Client: The target is a UL30 family ribosomal protein.

Target sequence: MEETKKTKAKKESSFEKDLGENKNKIEHKPSHGSGKITVVIRIAGEVKVKPEVRETLDRLRLRRKYTCILVKTHDKALMGMVDRVKYHVSYGEIEKDILEKLIRARAMSVKKEKINAGDISDEIIKGKSLSDLGLKPFFRLHPPRGGIRSKIQYPKGVLGNNKQDINKLVERML

Starting antibody Fv: VH: QITLKESGPTLVKPTQTLTLTCTFSGFSVSSESLIASWIRQPPGKALEWLALIEYEDWTDNNPSLKSRLTVTKDTSKNQVVLTMTNMDPVDTATYYCAREDFMAAFDYWGQGTLVTVSS VL: DIQMTQSPSSLSTSVGDRVTITCRASQGISEELAWYQQKPGKAPKLLIYEASTLQSGVASRFSGSGSGTDFTFTISSLQPEDVATYFCQQEDNLLPTFGQGTKLEIK

Here is the predicted structure of the unmutated complex.
């Protein structure tokens, strides 16, 4: 009962569900958020992948092994897409110091300008996208040093929501 | 039956700009799976990766050469183009274009073209 | 940079023999390693990727193994057409690097 009103009241903050199907039209609008960032890393994908999963990976710009993207943790549309591909990616909330290391090591400027990783990480936490800040909207990571234990779901393997352990994985891939 | 073929000059003078073209057959450079690289092999030495271009025209260059290299694509001719400025005799090599599968290995290579840089 | 060191630099052996070539990475690369065959005057040909996965159309006498920093390429029974230079490539997203090669000859 009031559920439709609450859903519509939340539309102004992050109504991505019905706009998510027009993915490229919804960019730039900051969502109602905590400032938390989820990092998503493509780990599996060399095997034949169902067409809908491949389409989702392509839309997330996770086309190549060890590609990494950032998603605002409260962006329901993008996090729904991440869940749809959870058997192919590792993800979790990134800590600010690890985000800064990631940006310093792997950020790729579109305009060949110098990058201040501290400033960039601050702006991302405030809600700016990598594209808003003149960066490519993805990172390319090194294969994890020490290897991958198993390609099954966390906590027994590396795939899916790694929670805070994603920070250890990111650091091994810089 | 994907094939790649490099074309361009075989002799270049020091300081000149080299332009090489890679023509794809059996595969479209407009494909969402496009990752194309330029790789060179100096005589008797190991291969050296130079640069790539991928779908949405994002490029990456070998850091040691980045300001000298430009990679573009011409979708109307189904080609990828390398431009390398300020050529020097140490740049004498066979230049290859290659396609990368999502597996991060180079599964298709052109035959290569020898470029000699000398006065 | 991840440097790839191959061993041996050259090898001379007989038809039918087992051939083993090694490749060492300067830091861990998991299983992200490819092997190529290059005949004189020809482009490299991909044989193996992800350390042990045989490329389509490649003869089953070729195999690869290893992970981390130490990798092995094997030809189970050398054939005359296998005379070539063989080299490894680590599959880093930012800067792929190649081994210097192992020249394989028949006695």
């Amino acid at each position: 009962m009031e559920e439709t009103k609450k859903t519509k009241a939340k539309k102004e903050s992050s109504f991505e569900k019905d706009l998510g199907e027009n993915k490229n039209k919804i960019e730039h609008k900051p969502s109602h958020g905590s400032g938390k960032i989820t990092v998503v890393i493509r780990i599996a994908g060399e095997v034949k992948v169902k067409p809908e999963v491949r389409e989702t990976l392509d839309r997330l710009r996770l086309r190549r092994k060890y590609t990494c993207i950032l998603v605002k943790t409260h962006d329901k549309a993008l996090m729904g897409m991440v869940d749809r591909v959870k058997y192919h990616v590792s993800y979790g909330e990134i800590e600010k110091d690890i985000l800064e290391k990631l940006i310093r090591a792997r950020a790729m400027s579109v305009k060949k300008e110098k990058i201040n990783a501290g400033d960039i990480s601050d702006e991302i936490i405030k809600g700016k996208s990598l594209s808003d800040l003149g960066l490519k909207p993805f990172f390319r990571l090194h294969p994890p040093r020490g290897g991958i234990r198993s390609k099954i779901q966390y906590p027994k393997g590396v795939l899916g929501n790694n929670k805070q352990d994603i920070n250890k994985l990111v650091e091994r891939m810089l | 039956q994907i094939t790649l073929k490099e074309s361009g000059p075989t002799l270049v003078k020091p300081t000149q700009t080299l332009t090489l073209t890679c023509t794809f057959s059996g595969f479209s450079v407009s494909s969402e799976s496009l990752i194309a690289s330029w790789i060179r092999q100096p005589p008797g030495k190991a291969l050296e990766w130079l640069a790539l271009i991928e779908y949405e025209d994002w490029t990456d260059n070998n850091p040691s050469l980045k300001s000298r290299l430009t990679v573009t694509k011409d979708t109307s001719k189904n080609q990828v183009v390398l431009t390398m400025t300020n050529m020097d005799p140490v740049d004498t090599a066979t230049y290859y274009c290659a396609r990368e599968d999502f597996m991060a290995a180079f599964d298709y290579w052109g035959q290569g073209t020898l470029v000699t840089v000398s006065s | 940079d991840i440097q790839m060191t191959q061993s041996p630099s050259s090898l001379s052996t007989s038809v039918g023999d087992r051939v083993t070539i090694t490749c060492r990475a300067s830091q861990g690369i998991s299983e992200e390693l490819a092997w190529y065959q290059q005949k004189p005057g020809k482009a490299p040909k991909l044989l193996i990727y992800e350390a042990s996965t045989l490329q389509s159309g490649v003869a089953s006498r070729f195999s690869g193994s290893g992970s981390g920093t130490d990798f092995t390429f094997t030809i189970s029974s050398l054939q005359p057409e296998d005379v070539a230079t063989y080299f490894c490539q680590q599959e880093d997203n930012l800067l792929p690097t190649f081994g210097q090669g192992t020249k394989l000859e028949i006695k």

Consultant: All binding effects here are predictions drawn from computer-generated interfaces, so neither structures nor outcomes are measured.

Client: I number each chain sequentially, marking binder residues HC (heavy) or LC (light) and leaving target residues unprefixed. What happens in the first round, with HC I35E and LC N93Q?

Consultant: Predicted affinity decreases sharply, so the start remains the reference, our best design so far. There, HC I35 rests against target R64, while LC N93 hydrogen-bonds to R64 and the backbone of K65 and L141. A longer amide may fit those bonds poorly, but the variant has no reliable pose, and neither replacement can be blamed alone.

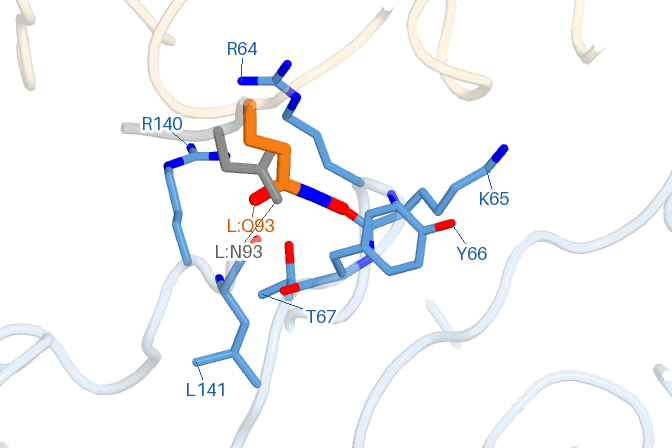
LC N93Q near target R64, K65 and L141, with the old side chain gray, the new one orange and target residues blue. Only one of the repeated predictions is pictured each time, with dashes for its possible hydrogen bonds; the discussion ignores those that don't recur across predictions.

Client: What about HC E32R with HC F102R?

Consultant: Computed binding goes up substantially, and this becomes the reference. HC E32 sits close to target D58, acid against acid; arginine instead lies against D58 and R59 and makes a backbone hydrogen bond to R63. HC F102 touches G45 and E46, whereas arginine keeps E46, forms a salt bridge with D58 and pairs backbone to backbone with K65. Better charge matching around D58 may outweigh the new repulsion near R42, R54 and R59, though the pose shifts and the credit cannot be divided.

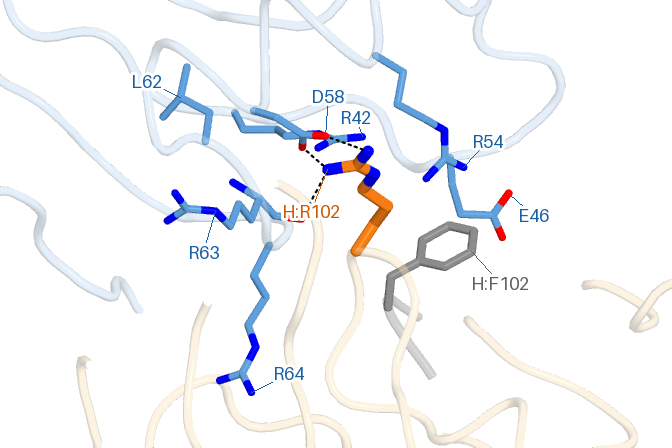
HC F102R with target R42, E46, R54 and D58.

Client: How does LC N93T fare?

Consultant: It is predicted to impair binding, so asparagine stays. Threonine still touches target R64 and bonds to the L141 backbone, but gives up the side-chain hydrogen bond to R64, the bonds to the K65 and Y66 backbone, and contact with R140. Its short, branched side chain probably cannot span the same partners as the amide.

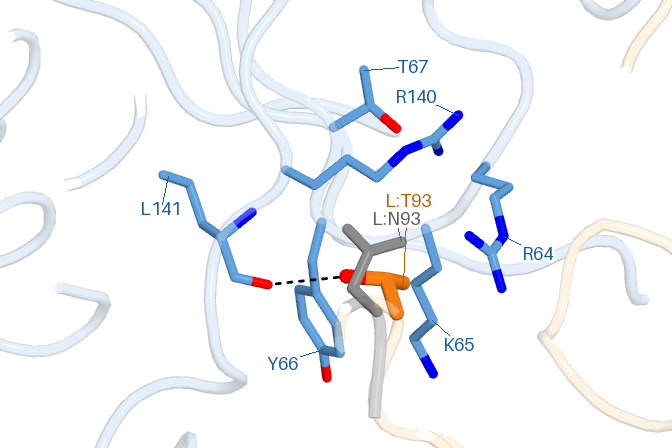
LC N93T with target R64, K65, Y66 and L141.

Client: And HC R32S together with LC N93T?

Consultant: The modelled interaction gets weaker, and the reference stands. Serine only grazes target D58 and R63, losing the arginine's packing and backbone bond. In the shifted pose, LC T93 leans on R64 without hydrogen bonds. Since LC N93T is unfavorable alone, the serine's share is uncertain.

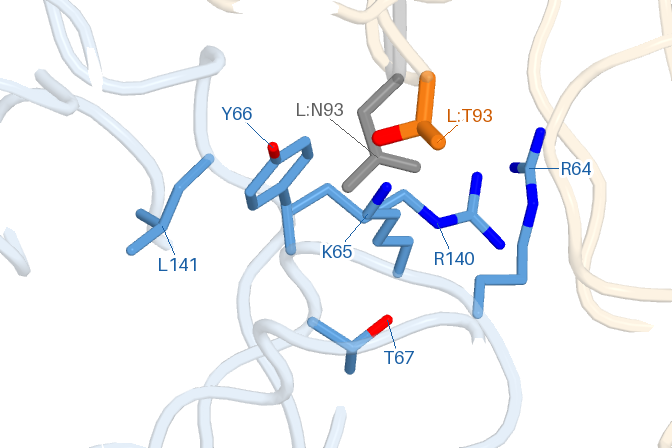
LC N93T beside target R64, Y66 and R140.

Client: What does HC A104G do?

Consultant: It is predicted to be tolerated, with essentially no change, and the reference keeps alanine. Either residue only brushes target R64, so the methyl group seems to matter little here. HC I35 and HC E100 gain packing against R64 without evident benefit.

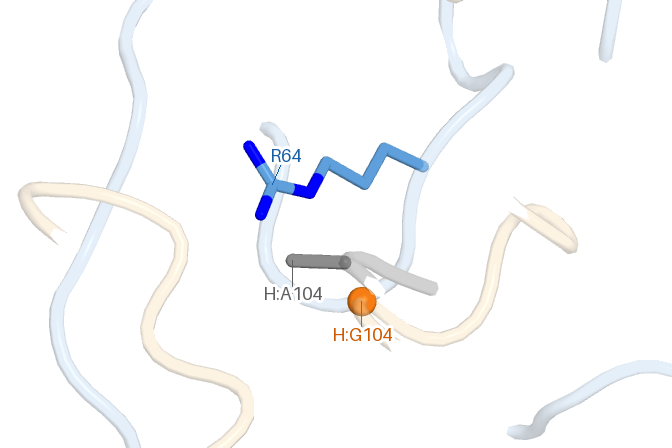
HC A104G beside target R64.

Client: The next round is HC L34Y.

Consultant: Predicted affinity decreases, so leucine is retained. It hardly reaches target R63, and tyrosine finds no lasting contact. The pose moves, however, and HC R32 loses its packing against D58 and R59. The bulkier ring may act indirectly by disturbing the loop.

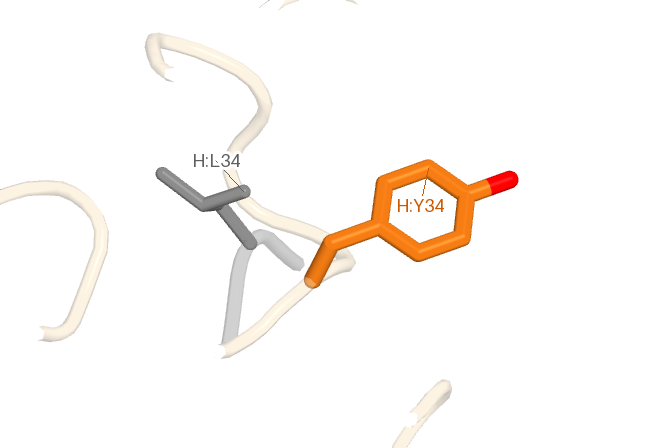
HC L34Y, with no target residue near enough to draw.

Client: What comes of HC R102E plus LC E91T?

Consultant: The modelled interaction gets stronger, and both enter the reference. HC R102 sits near the like charges of target R42 and R54. With a shift in pose, glutamate forms salt bridges to them, giving up D58 but keeping the K65 backbone bond. That charge reversal is a plausible explanation. LC 91 has no stable target contact before or after, though its replacement may contribute too.

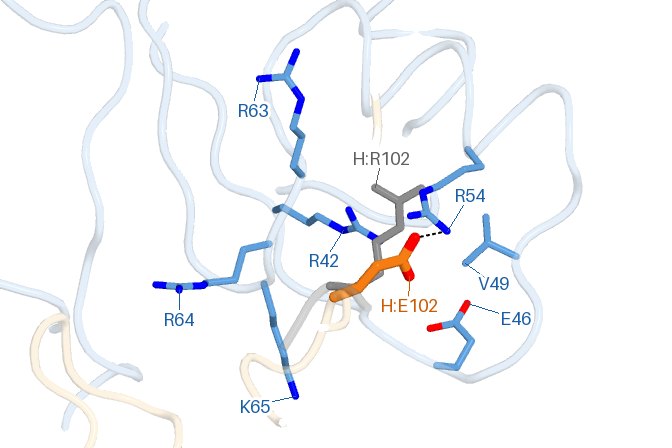
HC R102E with target R42, R54 and K65.

Client: How about HC A104L and LC E50I?

Consultant: The pair is predicted to be severely damaging and is dropped. In the reference, HC A104 now sits against target R64, and LC E50 forms a salt bridge with K65. Leucine may crowd the arginine, and isoleucine cannot pair with the lysine's charge, but there is no trustworthy pose to confirm either idea.

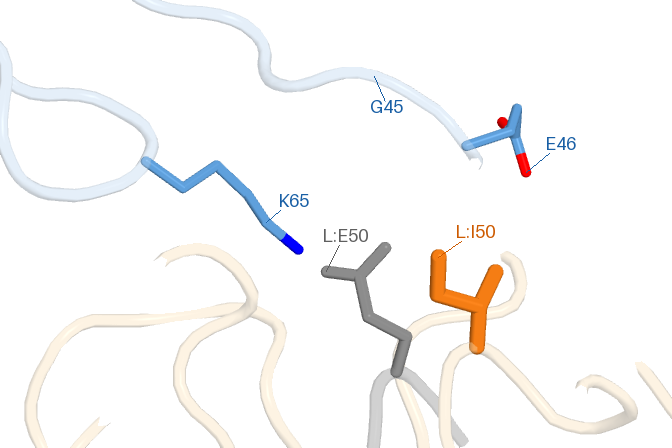
LC E50I with target G45, E46 and K65.

Client: And HC E56W with LC N93Q?

Consultant: Computed binding goes down steeply, leaving the reference unchanged. HC E56 forms salt bridges with target R61 and R63, which tryptophan cannot replace. LC N93 has no persistent contact in this reference, so lost charge pairing is the readier explanation. Still, the variant cannot be placed reliably, and glutamine may also hurt.

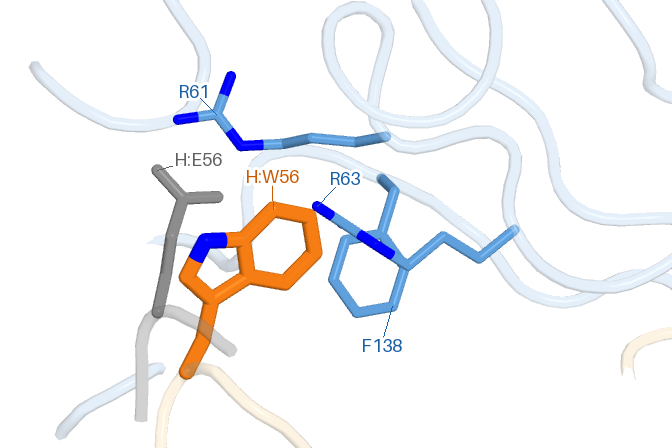
HC E56W with target R61, R63 and F138.

Client: What follows from HC S33I and HC L52K?

Consultant: Predicted affinity decreases greatly, and neither is kept. HC S33 lightly touches target R54 and D58, while isoleucine holds no contact. HC L52 only skims R64, but lysine brings positive charge close to R64 and R140. That likely repulsion suggests that even a position with little contact can be sensitive to charge.

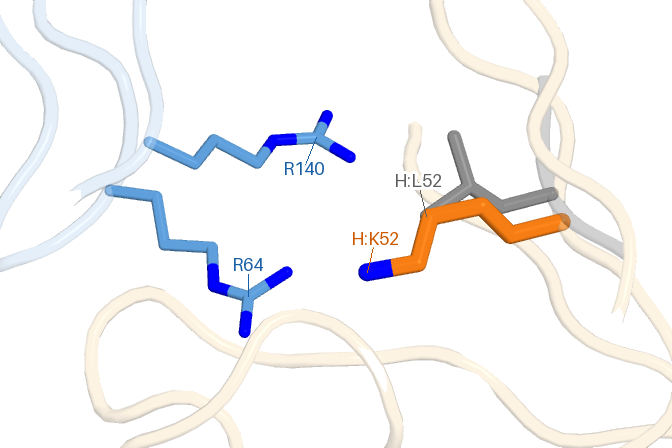
HC L52K with target R64 and R140.

Client: Suppose the replacements are HC S33D and HC E54M?

Consultant: The modelled interaction gets much weaker, so the reference holds. Methionine cannot maintain the salt bridges from HC E54 to target R63 and R140. Aspartate at HC 33 would put an acid near D58, although R54 is also nearby. Without a dependable pose, these remain inferences.

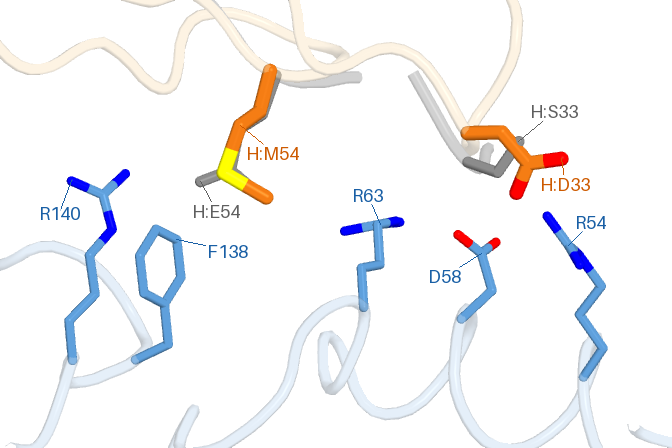
HC E54M and HC S33D with target R54, D58, R63 and R140.

Client: What is the result for HC D60V with LC D92I?

Consultant: They are predicted to impair binding severely and are set aside. HC D60 pairs with the charges of target K136 and R140, and LC D92 lies against P143. No convincing pose emerges, but trading these acids for branched hydrocarbons probably suits such a basic surface poorly.

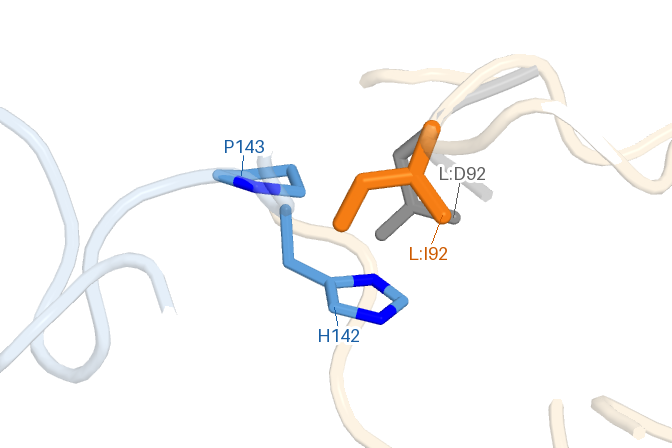
LC D92I laid onto the reference pose, with target H142 and P143.

Client: And HC E56W combined with HC E102W?

Consultant: Computed binding goes down a long way, and the glutamates stay. In the reference, HC E56 pairs with target R61 and R63, and HC E102 with R42 and R54. Tryptophans remove those charges and add bulk. Either effect could matter, and the new contacts are unresolved.

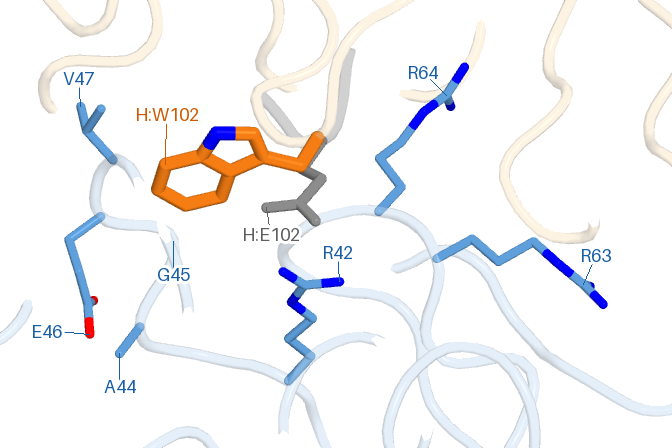
HC E102W laid onto the reference pose, with target R42, E46 and R63.

Client: How do HC D60F and HC E102Q compare with the reference?

Consultant: Predicted affinity decreases markedly, so neither carries forward. The pose shifts, and phenylalanine touches target M108 in place of the salt bridges to K136 and R140. Glutamine keeps the packing against R42 and R54 and the K65 backbone bond, and hydrogen-bonds to R42, but forms no salt bridges. Taken together, neutral contacts seem a poor substitute for charge pairs.

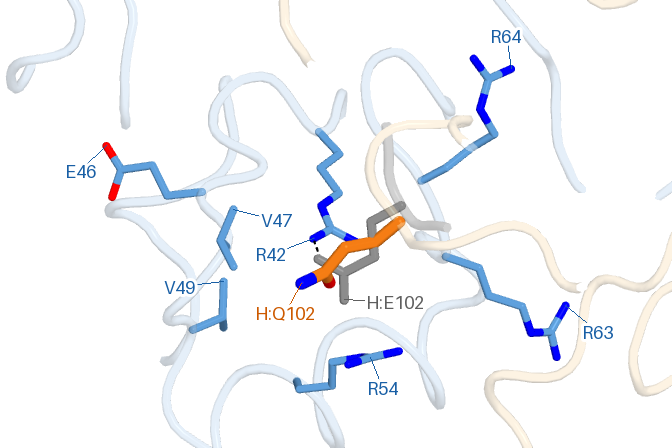
HC E102Q with target R42, R54 and R63.

Client: What about LC E32Y and LC L94Q?

Consultant: This round is predicted to be highly damaging, and the reference remains. LC E32 forms a salt bridge with target K65, hydrogen-bonds to Y66 and touches P143, while LC L94 rests along R106 and R140. Tyrosine removes the charge and glutamine makes a nonpolar contact polar, but the variant's placement is too uncertain to say more.

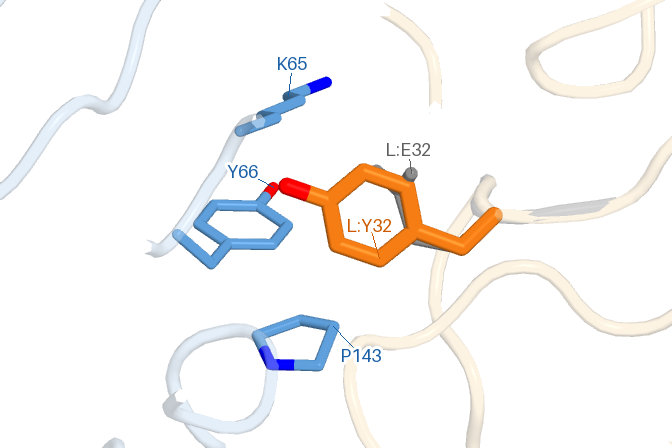
LC E32Y laid onto the reference pose, with target K65, Y66 and P143.

Client: What does HC A104G do on the current reference?

Consultant: Here it is predicted to improve binding, and it joins the reference. Alanine presses against target R64, whereas glycine scarcely meets it. The pose shifts: HC I35 settles against R64, LC T91 makes a backbone hydrogen bond to it, and HC M103 reaches V47. Meanwhile LC E32 loses its bond to Y66, and LC L94 leaves R140. Removing the methyl may let neighbors close around R64. Since the same replacement is neutral before HC R102E and LC E91T, its value appears to depend on context.

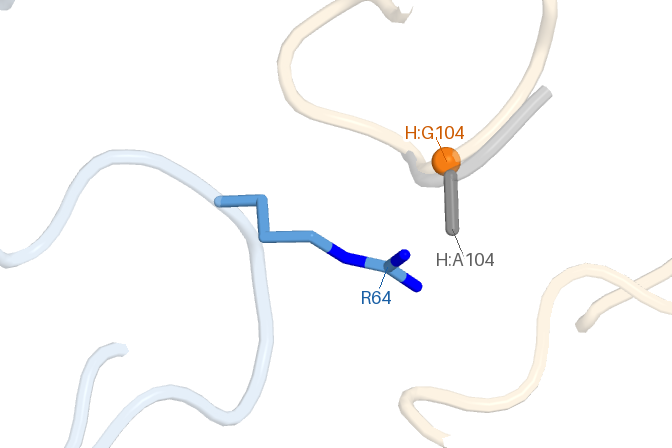
HC A104G next to target R64.

Client: And HC T59I with LC Y49F?

Consultant: Computed binding is about level, so the reference is kept. HC 59 bonds to target K136 through its backbone with either side chain, which probably explains the tolerance. In the framework, LC Y49 grazes E46 and V47, while phenylalanine sits more firmly against V47. LC G28 also gains a backbone bond to H142, with no net advantage.

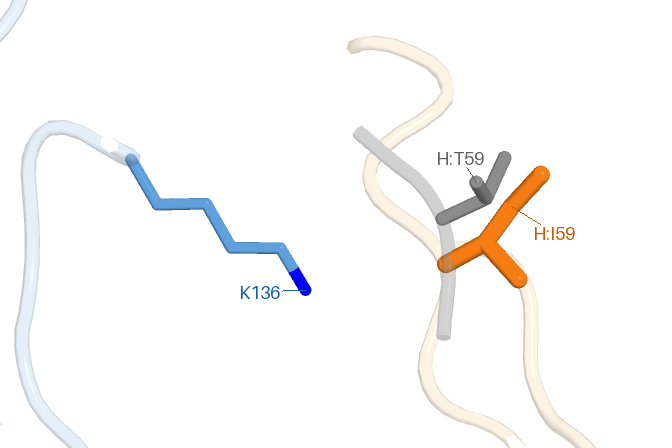
HC T59I beside target K136.

Client: Which design ranks highest overall?

Consultant: The one carrying HC E32R, HC F102E, HC A104G and LC E91T. Its predicted binding is far stronger than the start's, and its interface is modelled with confidence.

Its sequence: VH: QITLKESGPTLVKPTQTLTLTCTFSGFSVSSRSLIASWIRQPPGKALEWLALIEYEDWTDNNPSLKSRLTVTKDTSKNQVVLTMTNMDPVDTATYYCAREDEMGAFDYWGQGTLVTVSS VL: DIQMTQSPSSLSTSVGDRVTITCRASQGISEELAWYQQKPGKAPKLLIYEASTLQSGVASRFSGSGSGTDFTFTISSLQPEDVATYFCQQTDNLLPTFGQGTKLEIK

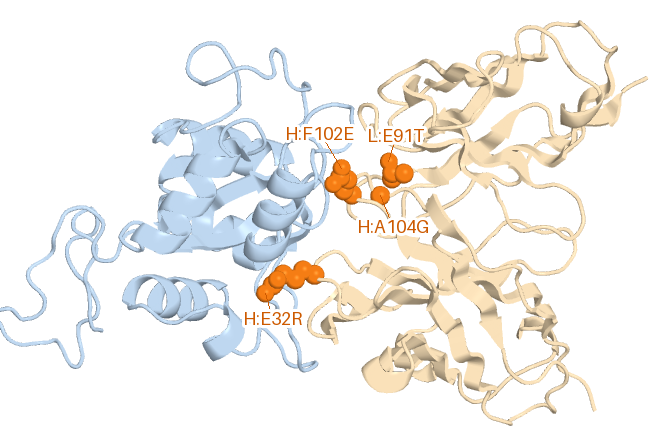
The whole final complex, with the target pale blue, the binder pale orange and side chains that differ from the start as orange spheres.

Client: So what does this target want from a binder?

Consultant: The predictions chiefly favor acids facing its basic residues: HC E54 at R63 and R140, HC E56 at R61, HC D60 at K136 and R140, HC E100 at R64, HC E102 at R42 and R54, and LC E32 and LC E50 at K65. Charge matching is local, though, and arginine appears to suit HC 32, which faces the acidic E55 and D58.

Around R64, they favor asparagine at LC 93 for hydrogen bonding and, in this setting, glycine at HC 104. Nonpolar and aromatic packing comes from HC I35, HC Y55, HC W58 and HC M103, though none is examined alone.

They argue against neutralizing the paired acids, placing positive charge at HC 52, or adding bulk at HC 34 or HC 104. Much of that evidence comes from double replacements, so the overall pattern is firmer than any one residue's share in it.